# Nanobody mutations against a polymerase beta nucleotidyltransferase domain

The target was a bacterial polymerase beta nucleotidyltransferase domain-containing protein.

Target sequence: MKKVLLKVIKDVLDTHPDVIFAYLFGSFLESDRFRDVDIGIYIKQDKNPYVISSELKERISRNPEISGKFSADFFDIQILNEAPFYVIGRIMKEGFLVIDKDPDLRKDLVEKVSLKYRECAGILKETI

Starting nanobody, numbered sequentially rather than by an antibody scheme: EVQLVESGGGLVQAGGSLRLSCVASGIPFDSLAYAWYRQPPGNERDWVATIYKGIAMDADSVKGRFTVSRDNAKNTLYLQMNSLEPEDTATYYCWDQGEFIWGQGTLVTVSS

The predicted pose of the binder on its target:
């Protein structure tokens, strides 16, 4: 079941035009005793995150391969675009990257997040 | 200072197979996830596959023809590429998610 669920999630995320990249994270990755699925998603600029989140949850839960087994509220979507940098950073470091439609954009964000962690900790990594 | 080194690229005929390696040197090979990306000539970089511990996910563009794996004893990430097509021609990069580090790339050319 976990493999089928992963495939359904990946396929839905891949086909949504406003999803740029996505990670899975949380207890779903760590345990067979998961109560929900946590999904971190970076979306196109100027898109409504509530609409996209609702569309994704509905498309996943209604997929024929898992229909009736997981309701839409089983899926917790974290929109990354405006999340605190430590939330983004933890997800990018520890999560399971399952979709990346714009690797250069994601690489740039990774670099910004890494810099902010160093600044927050009072440590700047210098190239000397 | 090279920390990730891809190898195994080269020229192969369509329908053939190659195995790419990415060896970690001077850094631990203990990240939760590693990925392969590719950059076709004159095009943007594309995601190919991710391995998270022992769970793999691949892009639709490779549709189960490629298998990512890792051997922690050898500090090595692998990409097994089967049924190669000319559209698979690209420079292939490994990515260490935990360290936020890219490899330097290895060129794969698939001739028809």
């Amino acid at each position: 079941m976990k493999k089928v669920l992963l495939k359904v999630i990946k396929d839905v995320l891949d086909t949504h035009p406003d999803v740029i990249f996505a990670y899975l994270f949380g207890s779903f990755l760590e345990s067979d005793r998961f109560r929900d699925v946590d999904i971190g998603i970076y979306i196109k600029q100027d898109k409504n995150p509530y609409v996209i989140s609702s569309e994704l949850k509905e498309r996943i839960s209604r997929n024929p391969e898992i229909s009736g087994k997981f309701s839409a509220d089983f899926f917790d979507i974290q929109i990354l675009n405006e999340a605190p940098f430590y939330v983004i950073g933890r997800i990018m470091k520890e999560g399971f990257l399952v979709i990346d439609k714009d690797p250069d954009l994601r690489k740039d964000l990774v670099e910004k997040v890494s810099l902010k962690y160093r600044e927050c900790a009072g440590i700047l990594k210098e190239t000397i | 200072e090279v920390q990730l080194v891809e190898s195994g690229g080269g020229l192969v005929q369509a329908g053939g197979s190659l195995r790419l390696s990415c060896v970690a040197s001077g850094i631990p090979f203990d990240s939760l996830a590693y990925a392969w990306y590719r950059q076709p000539p004159g095009n943007e970089r594309d995601w190919v596959a991710t391995i998270y511990k022992g769970i793999a996910m691949d892009a639709d563009s490779v549709k189960g023809r490629f298998t990512v794996s890792r051997d922690n004893a050898k500090n090595t990430l692998y990409l097994q590429m089967n049924s190669l097509e000319p559209e698979d021609t690209a420079t292939y990069y490994c990515w260490d998610q935990g360290e936020f580090i890219w490899g330097q790339g290895t060129l794969v050319t698939v001739s028809s």

All structures and binding outcomes here were computed, and none was measured.

## CDR3 and the CDR2 flank

Trial 1 made the binder mutations A56->L, W95->L and F100->L. A56 had grazed target F96, W95 had rested on target L97 and R106, and F100 had lain against target M92, K93 and V110. The calculation strongly disfavored the variant relative to the starting design. No reliable pose emerged. Removing both CDR3 rings may have cost too much buried surface, but no mutation was tested separately.

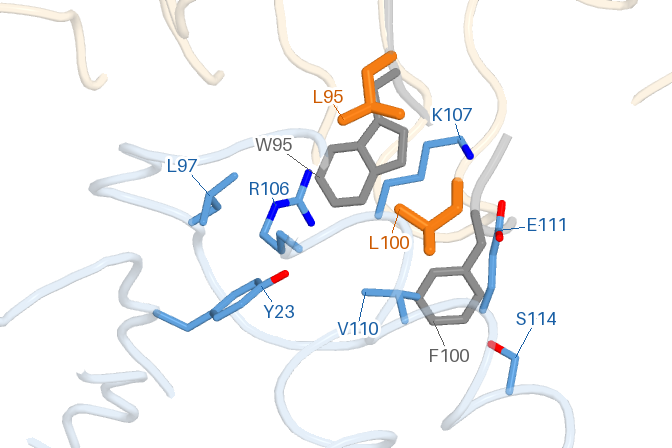
F100->L and W95->L near target L97, R106 and V110, with old side chains gray, new ones orange and target residues blue. Throughout, dashed lines are the polar contacts of just the one model drawn; the description keeps to bonds found in a majority of the models.

Trial 2 paired G98->D with F100->M. The backbone of G98 had hydrogen-bonded to target K93, beside the patch covered by F100. The pair was expected to hurt badly, and the binder could not be placed with confidence. Aspartate might have suited a nearby lysine, but the loop may have needed the backbone freedom of glycine.

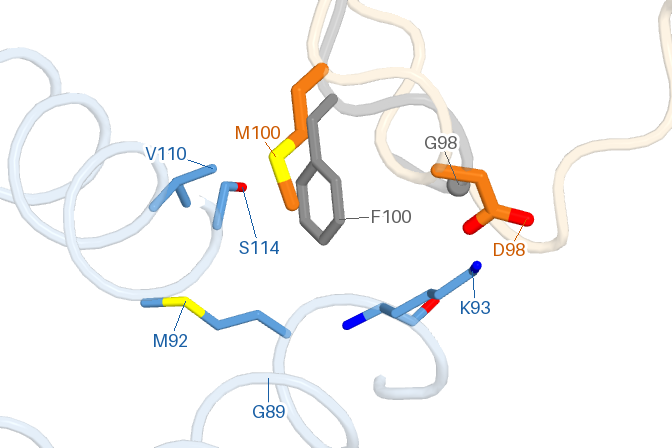
F100->M and G98->D near target M92, K93 and V110.

Trial 3 introduced I55->L and D58->Y in CDR2, where I55 had contacted target F96 and D58 had only brushed target K10. This variant outperformed the starting design in silico and became the incumbent, carrying both mutations forward. L55 reached target L6 as well as F96, and the backbone of Y58 hydrogen-bonded to target K10. Fuller hydrophobic coverage or the added bond could have accounted for the gain.

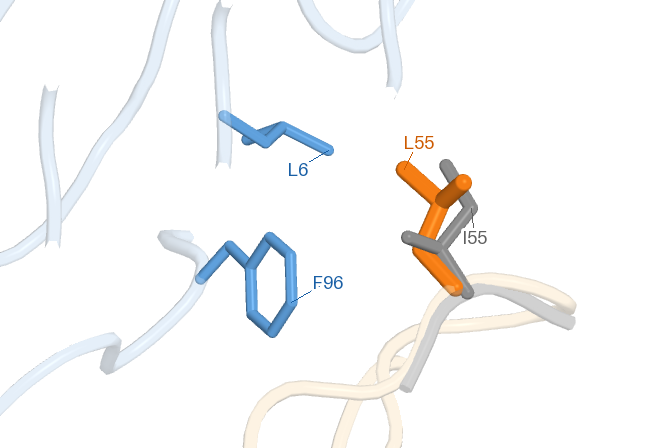
I55->L beside target L6 and F96.

## The target strand and adjoining helices

Trial 4 combined A33->S, M57->W and Q97->F. A33 had lightly touched target G95, and M57 had sat among target L6, K10, F96 and V98. Q97 had leaned on target M92 and K93 and hydrogen-bonded to the backbone of K93 and G95. The set was predicted to be very harmful, leaving no dependable model of the complex. Phenylalanine could not supply the side-chain hydrogen bonds of glutamine, and tryptophan may have been too large for its site.

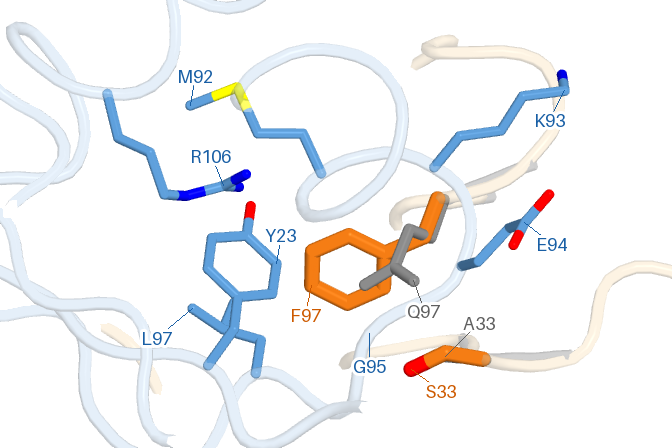
Q97->F and A33->S near target M92, K93 and G95, with the variant laid onto the earlier pose.

In trial 5, T50->F and M57->F accompanied the reversion L55->I. T50 had contacted target F96 and L97 and hydrogen-bonded to the L97 backbone, while L55 and M57 had shared the surface around target L6 and F96. The variant fell far below the incumbent in silico. Its pose was unresolved, possibly because the new rings crowded the target strand and position 50 lost its hydroxyl.

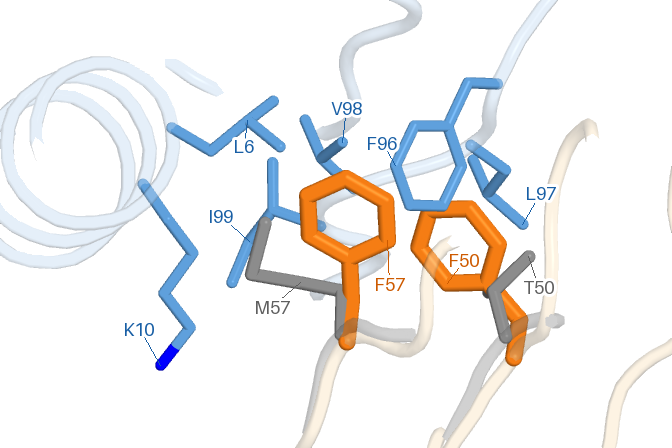
M57->F and T50->F near target L6, F96, L97 and V98, superposed on the earlier pose.

Trial 6 tested A33->T, at the slight contact with target G95, together with F100->D, at the patch formed by target M92, K93 and V110. The combination was expected to reduce affinity sharply and yielded no credible binding mode. A carboxylate was probably a poor match for methionine and valine, although the larger residue at position 33 could also have contributed.

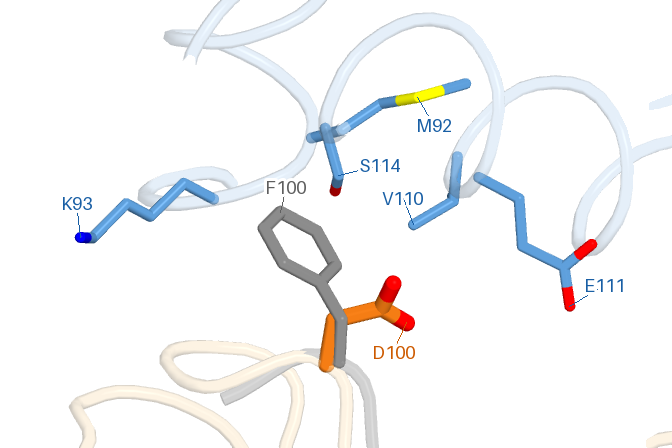
F100->D near target M92, K93 and V110.

## Binder position 52 and other loop contacts

Trial 7 made only Y52->V. The tyrosine had lain against target L29, G95 and F96 and hydrogen-bonded to the backbone of target E94. The calculation heavily disfavored this mutation and found no convincing pose. Valine was presumably too short to fill the site, and its side chain could not hydrogen-bond.

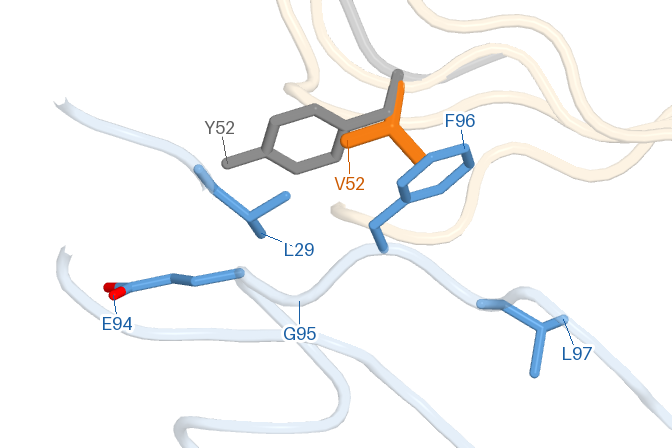
Y52->V near target L29, E94, G95 and F96, overlaid on the earlier pose.

Trial 8 replaced the same tyrosine through Y52->R and added E99->N at a position with no persistent target contact. The pair was predicted to be harmless but no improvement, so the incumbent stayed. R52 kept the contacts with target L29 and F96 and the bond to the E94 backbone, though not the G95 contact. Both R52 and binder K53 formed salt bridges with target E30, while N99 remained unengaged. Arginine's long chain and polar tip apparently stood in for the ring and hydroxyl.

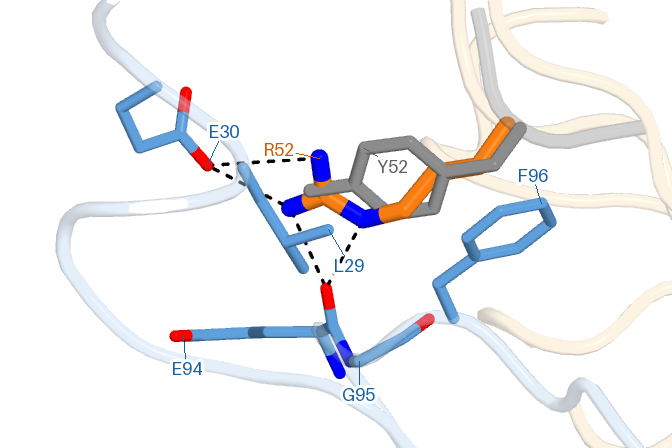
Y52->R among target L29, E30, E94 and F96.

Trial 9 brought together Y52->I, M57->Y and F100->Q. The old residues had covered target L29 through Y52, L6 and V98 through M57, and M92 and V110 through F100. This design underperformed by a wide margin in silico, and its placement was uncertain. Isoleucine shared the shortcomings of valine at position 52, but a bulky residue 57 or a polar residue 100 could also have been responsible.

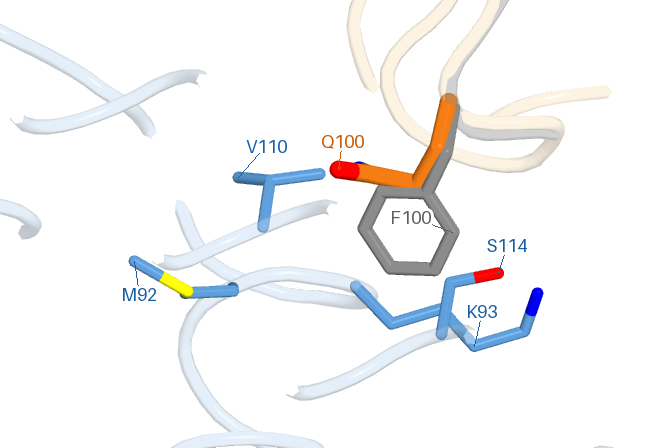
F100->Q near target M92, K93 and V110, shown on the earlier pose.

Trial 10 comprised L32->H, A56->M and W95->Y. L32 had rested on target E94, A56 had skimmed target F96, and W95 had pressed against target R106. The mutations were expected to hurt. H32 made no lasting contact, M56 remained peripheral, and Y95 only grazed target R106 and V110. Binder K53 gained a salt bridge to target E30, but binder Y37 lost its packing on target D100, and binder Q97 lost its contact with target M92 and its bond to the K93 backbone. These scattered losses suggested a generally looser fit.

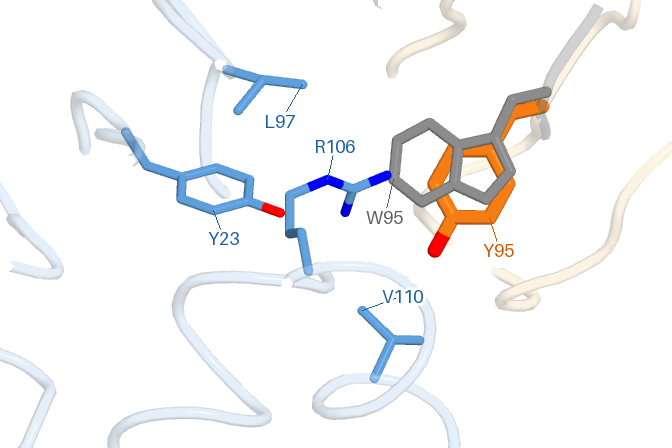
W95->Y near target L97, R106 and V110.

Trial 11 made Y52->F alone, removing the hydroxyl from the residue that had bonded to the target E94 backbone. The mutation was expected to reduce affinity. F52 still lay against target L29, G95 and F96, but the hydrogen bond was gone. That bond therefore seemed to matter in its own right, while the retained ring plausibly explained why the penalty was smaller than with valine.

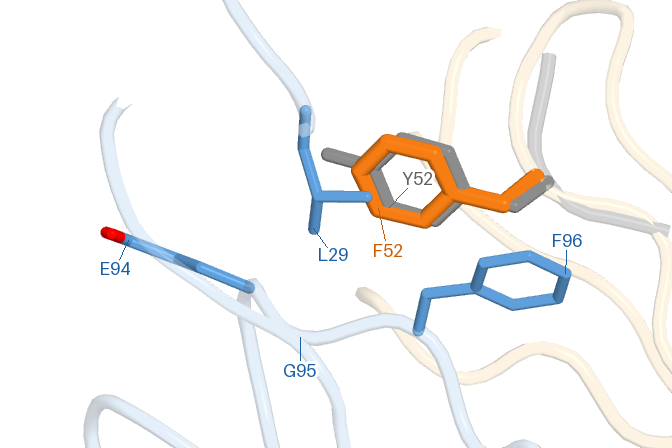
Y52->F beside target L29, E94, G95 and F96.

Trial 12 coupled Y52->A with L55->M, altering residues that had met target F96 and, respectively, target L29 and L6. The result was predicted to be severely harmful, with no well-defined complex. Alanine offered neither reach nor a side-chain donor, which could have sufficed to explain the loss and left the effect of M55 unknown.

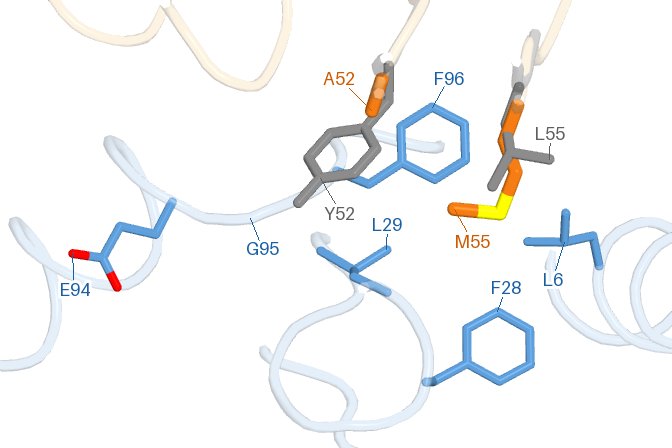
L55->M and Y52->A near target L6, L29, E94 and F96.

## CDR2 around target F96

Trial 13 examined T50->L alone, where threonine had touched target F96 and L97 and bonded to the L97 backbone. The mutation was strongly disfavored by the calculation, which could not settle on a pose. Like phenylalanine in trial 5, leucine added bulk and removed the hydroxyl, suggesting that the exposed strand backbone needed a small polar partner.

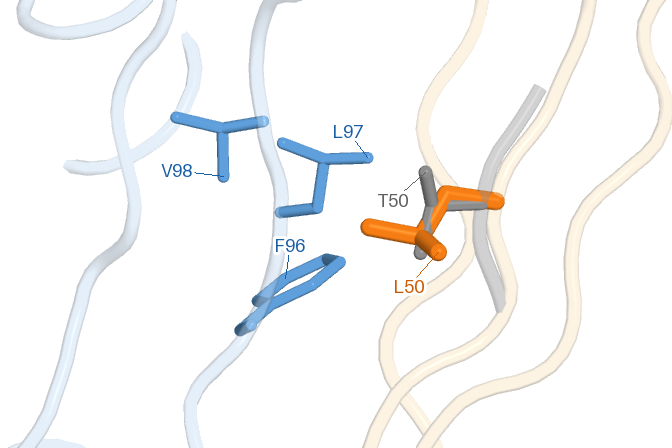
T50->L against target F96, L97 and V98, with the variant placed on the earlier pose.

Trial 14 applied L55->F and M57->V. Both old residues had contacted target L6 and F96, with M57 also reaching target K10 and V98. The variant performed about as well as the incumbent in silico and was not retained. F55 kept the leucine's partners and added target K2, while V57 preserved all those of methionine. A compact hydrophobic residue thus appeared sufficient at position 57.

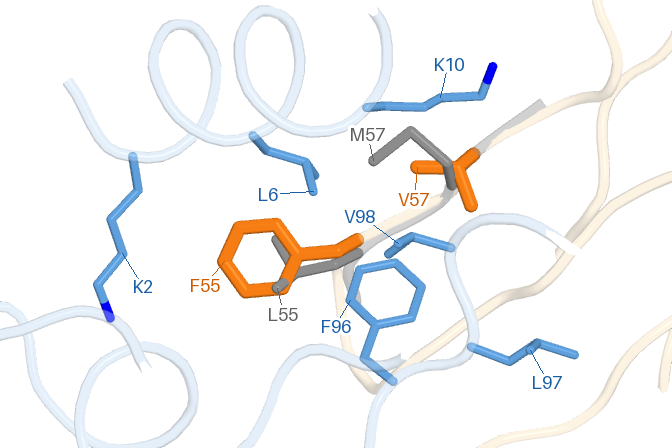
M57->V and L55->F near target K2, L6, K10, F96 and V98.

Trial 15 joined Y52->L to L55->Y, changing the residue bonded to the target E94 backbone and the one spanning target L6 and F96. A large drop in affinity was expected, and no trustworthy pose was obtained. Since a ring at position 55 had been tolerated in trial 14, the nonpolar residue at 52 was the likelier cause.

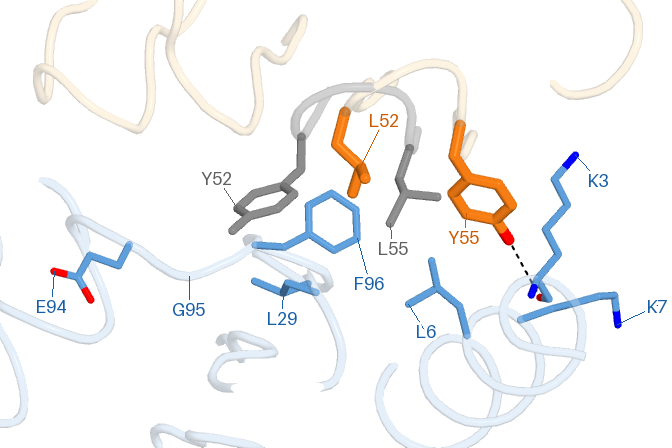
Y52->L and L55->Y near target L6, L29, E94 and F96.

Trial 16 combined Y52->R, G54->D and M57->V. Y52 had engaged target L29 and E94 through F96, G54 had lacked a stable contact, and M57 had sat between target L6 and V98. The calculation favored this variant, which became the incumbent with all three mutations. R52 contacted target L29 and F96, bonded to the backbone of E94 and now G95, and joined binder K53 in salt-bridging target E30. V57 kept the existing contacts, and D54 made no steady ones. The richer polar network may have helped, but R52 and V57 had each appeared in neutral variants, so no single mutation could be credited.

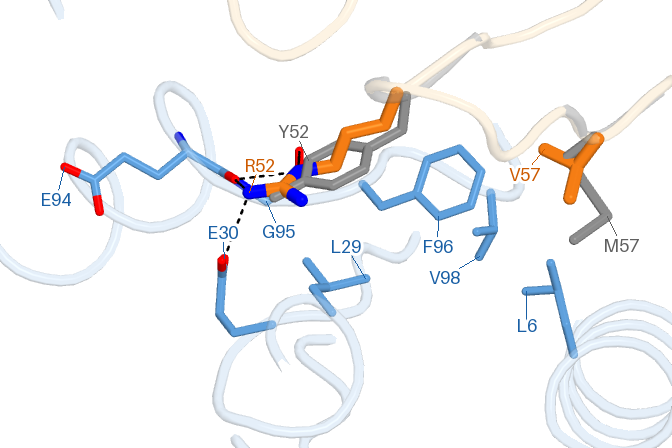
Y52->R and M57->V near target L6, L29, E30, E94, G95, F96 and V98.

## Loop contacts with the target helices

Trial 17 made F100->V alone. In the incumbent, F100 had spread over target M92, K93, V110 and S114. The mutation was expected to enhance affinity and was carried forward. V100 contacted only target V110. Binder W95 shifted from target V110 to R106, and binder Q97 stopped packing on target K93. These contacts did not readily explain the gain, though a smaller side chain may have let CDR3 settle better. The result also cautioned against blaming earlier losses on removal of this ring, since leucine, methionine, aspartate and glutamine had each come with other mutations.

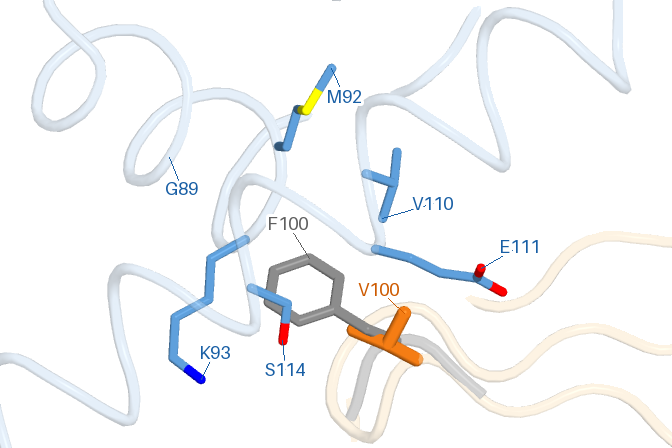
F100->V near target M92, K93, V110 and S114.

Trial 18 tested K53->H, L55->V and G98->D. K53 had formed a salt bridge with target E30, L55 had rested on target F96, and G98 had just touched target K93. The variant greatly underperformed the incumbent in silico and had no reliable pose. Mostly neutral histidine probably gave up the salt bridge, valine had less reach, and D98 had also featured in the heavy loss of trial 2. Their effects could not be separated.

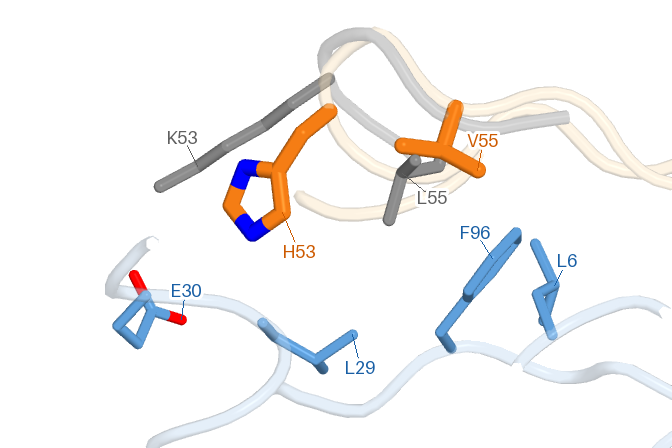
L55->V and K53->H near target L6, L29, E30 and F96, laid onto the earlier pose.

## The interface as a whole

The best design came from trial 17 and carried Y52->R, G54->D, I55->L, M57->V, D58->Y and F100->V. It far outperformed the starting nanobody in silico, and its interface was predicted with confidence.

Final sequence: EVQLVESGGGLVQAGGSLRLSCVASGIPFDSLAYAWYRQPPGNERDWVATIRKDLAVYADSVKGRFTVSRDNAKNTLYLQMNSLEPEDTATYYCWDQGEVIWGQGTLVTVSS

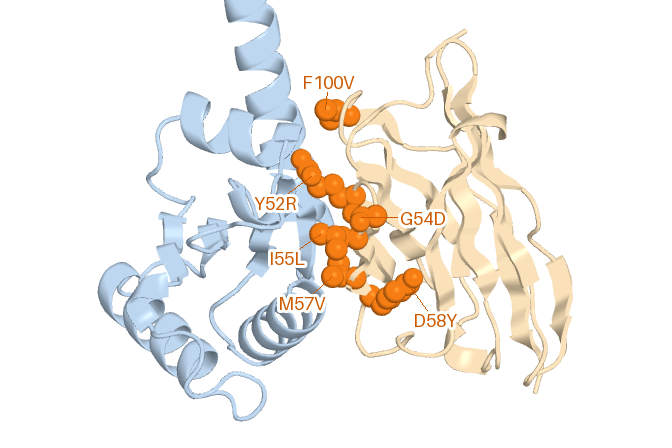
The final complex, with the target pale blue, the binder pale orange and the side chains that differ from the start as orange spheres.

The predictions favored a binder that covered the target strand around F96 while hydrogen-bonding to the exposed backbone from M92 to L97. At binder position 50 they favored small, polar threonine. Position 52 called for a long side chain with a donor, either tyrosine or arginine, with arginine and binder K53 also pairing with target E30. Hydrophobic residues suited positions 55 and 57, as leucine and valine did in the best design. In CDR3, the predictions supported valine at 100 against target V110 and, less directly, keeping W95 on target R106, Q97 on the target backbone and glycine at 98. Binder framework residues Y37, W47, D60 and W102 contacted target D100, V98, K10 and K107, respectively, but were never varied.

The clearest things to avoid, according to the predictions, were bulky nonpolar residues at binder position 50 and side chains without a donor at 52. Aromatic residues at 57 and aspartate at 98 were also suspect, although they appeared only alongside other mutations.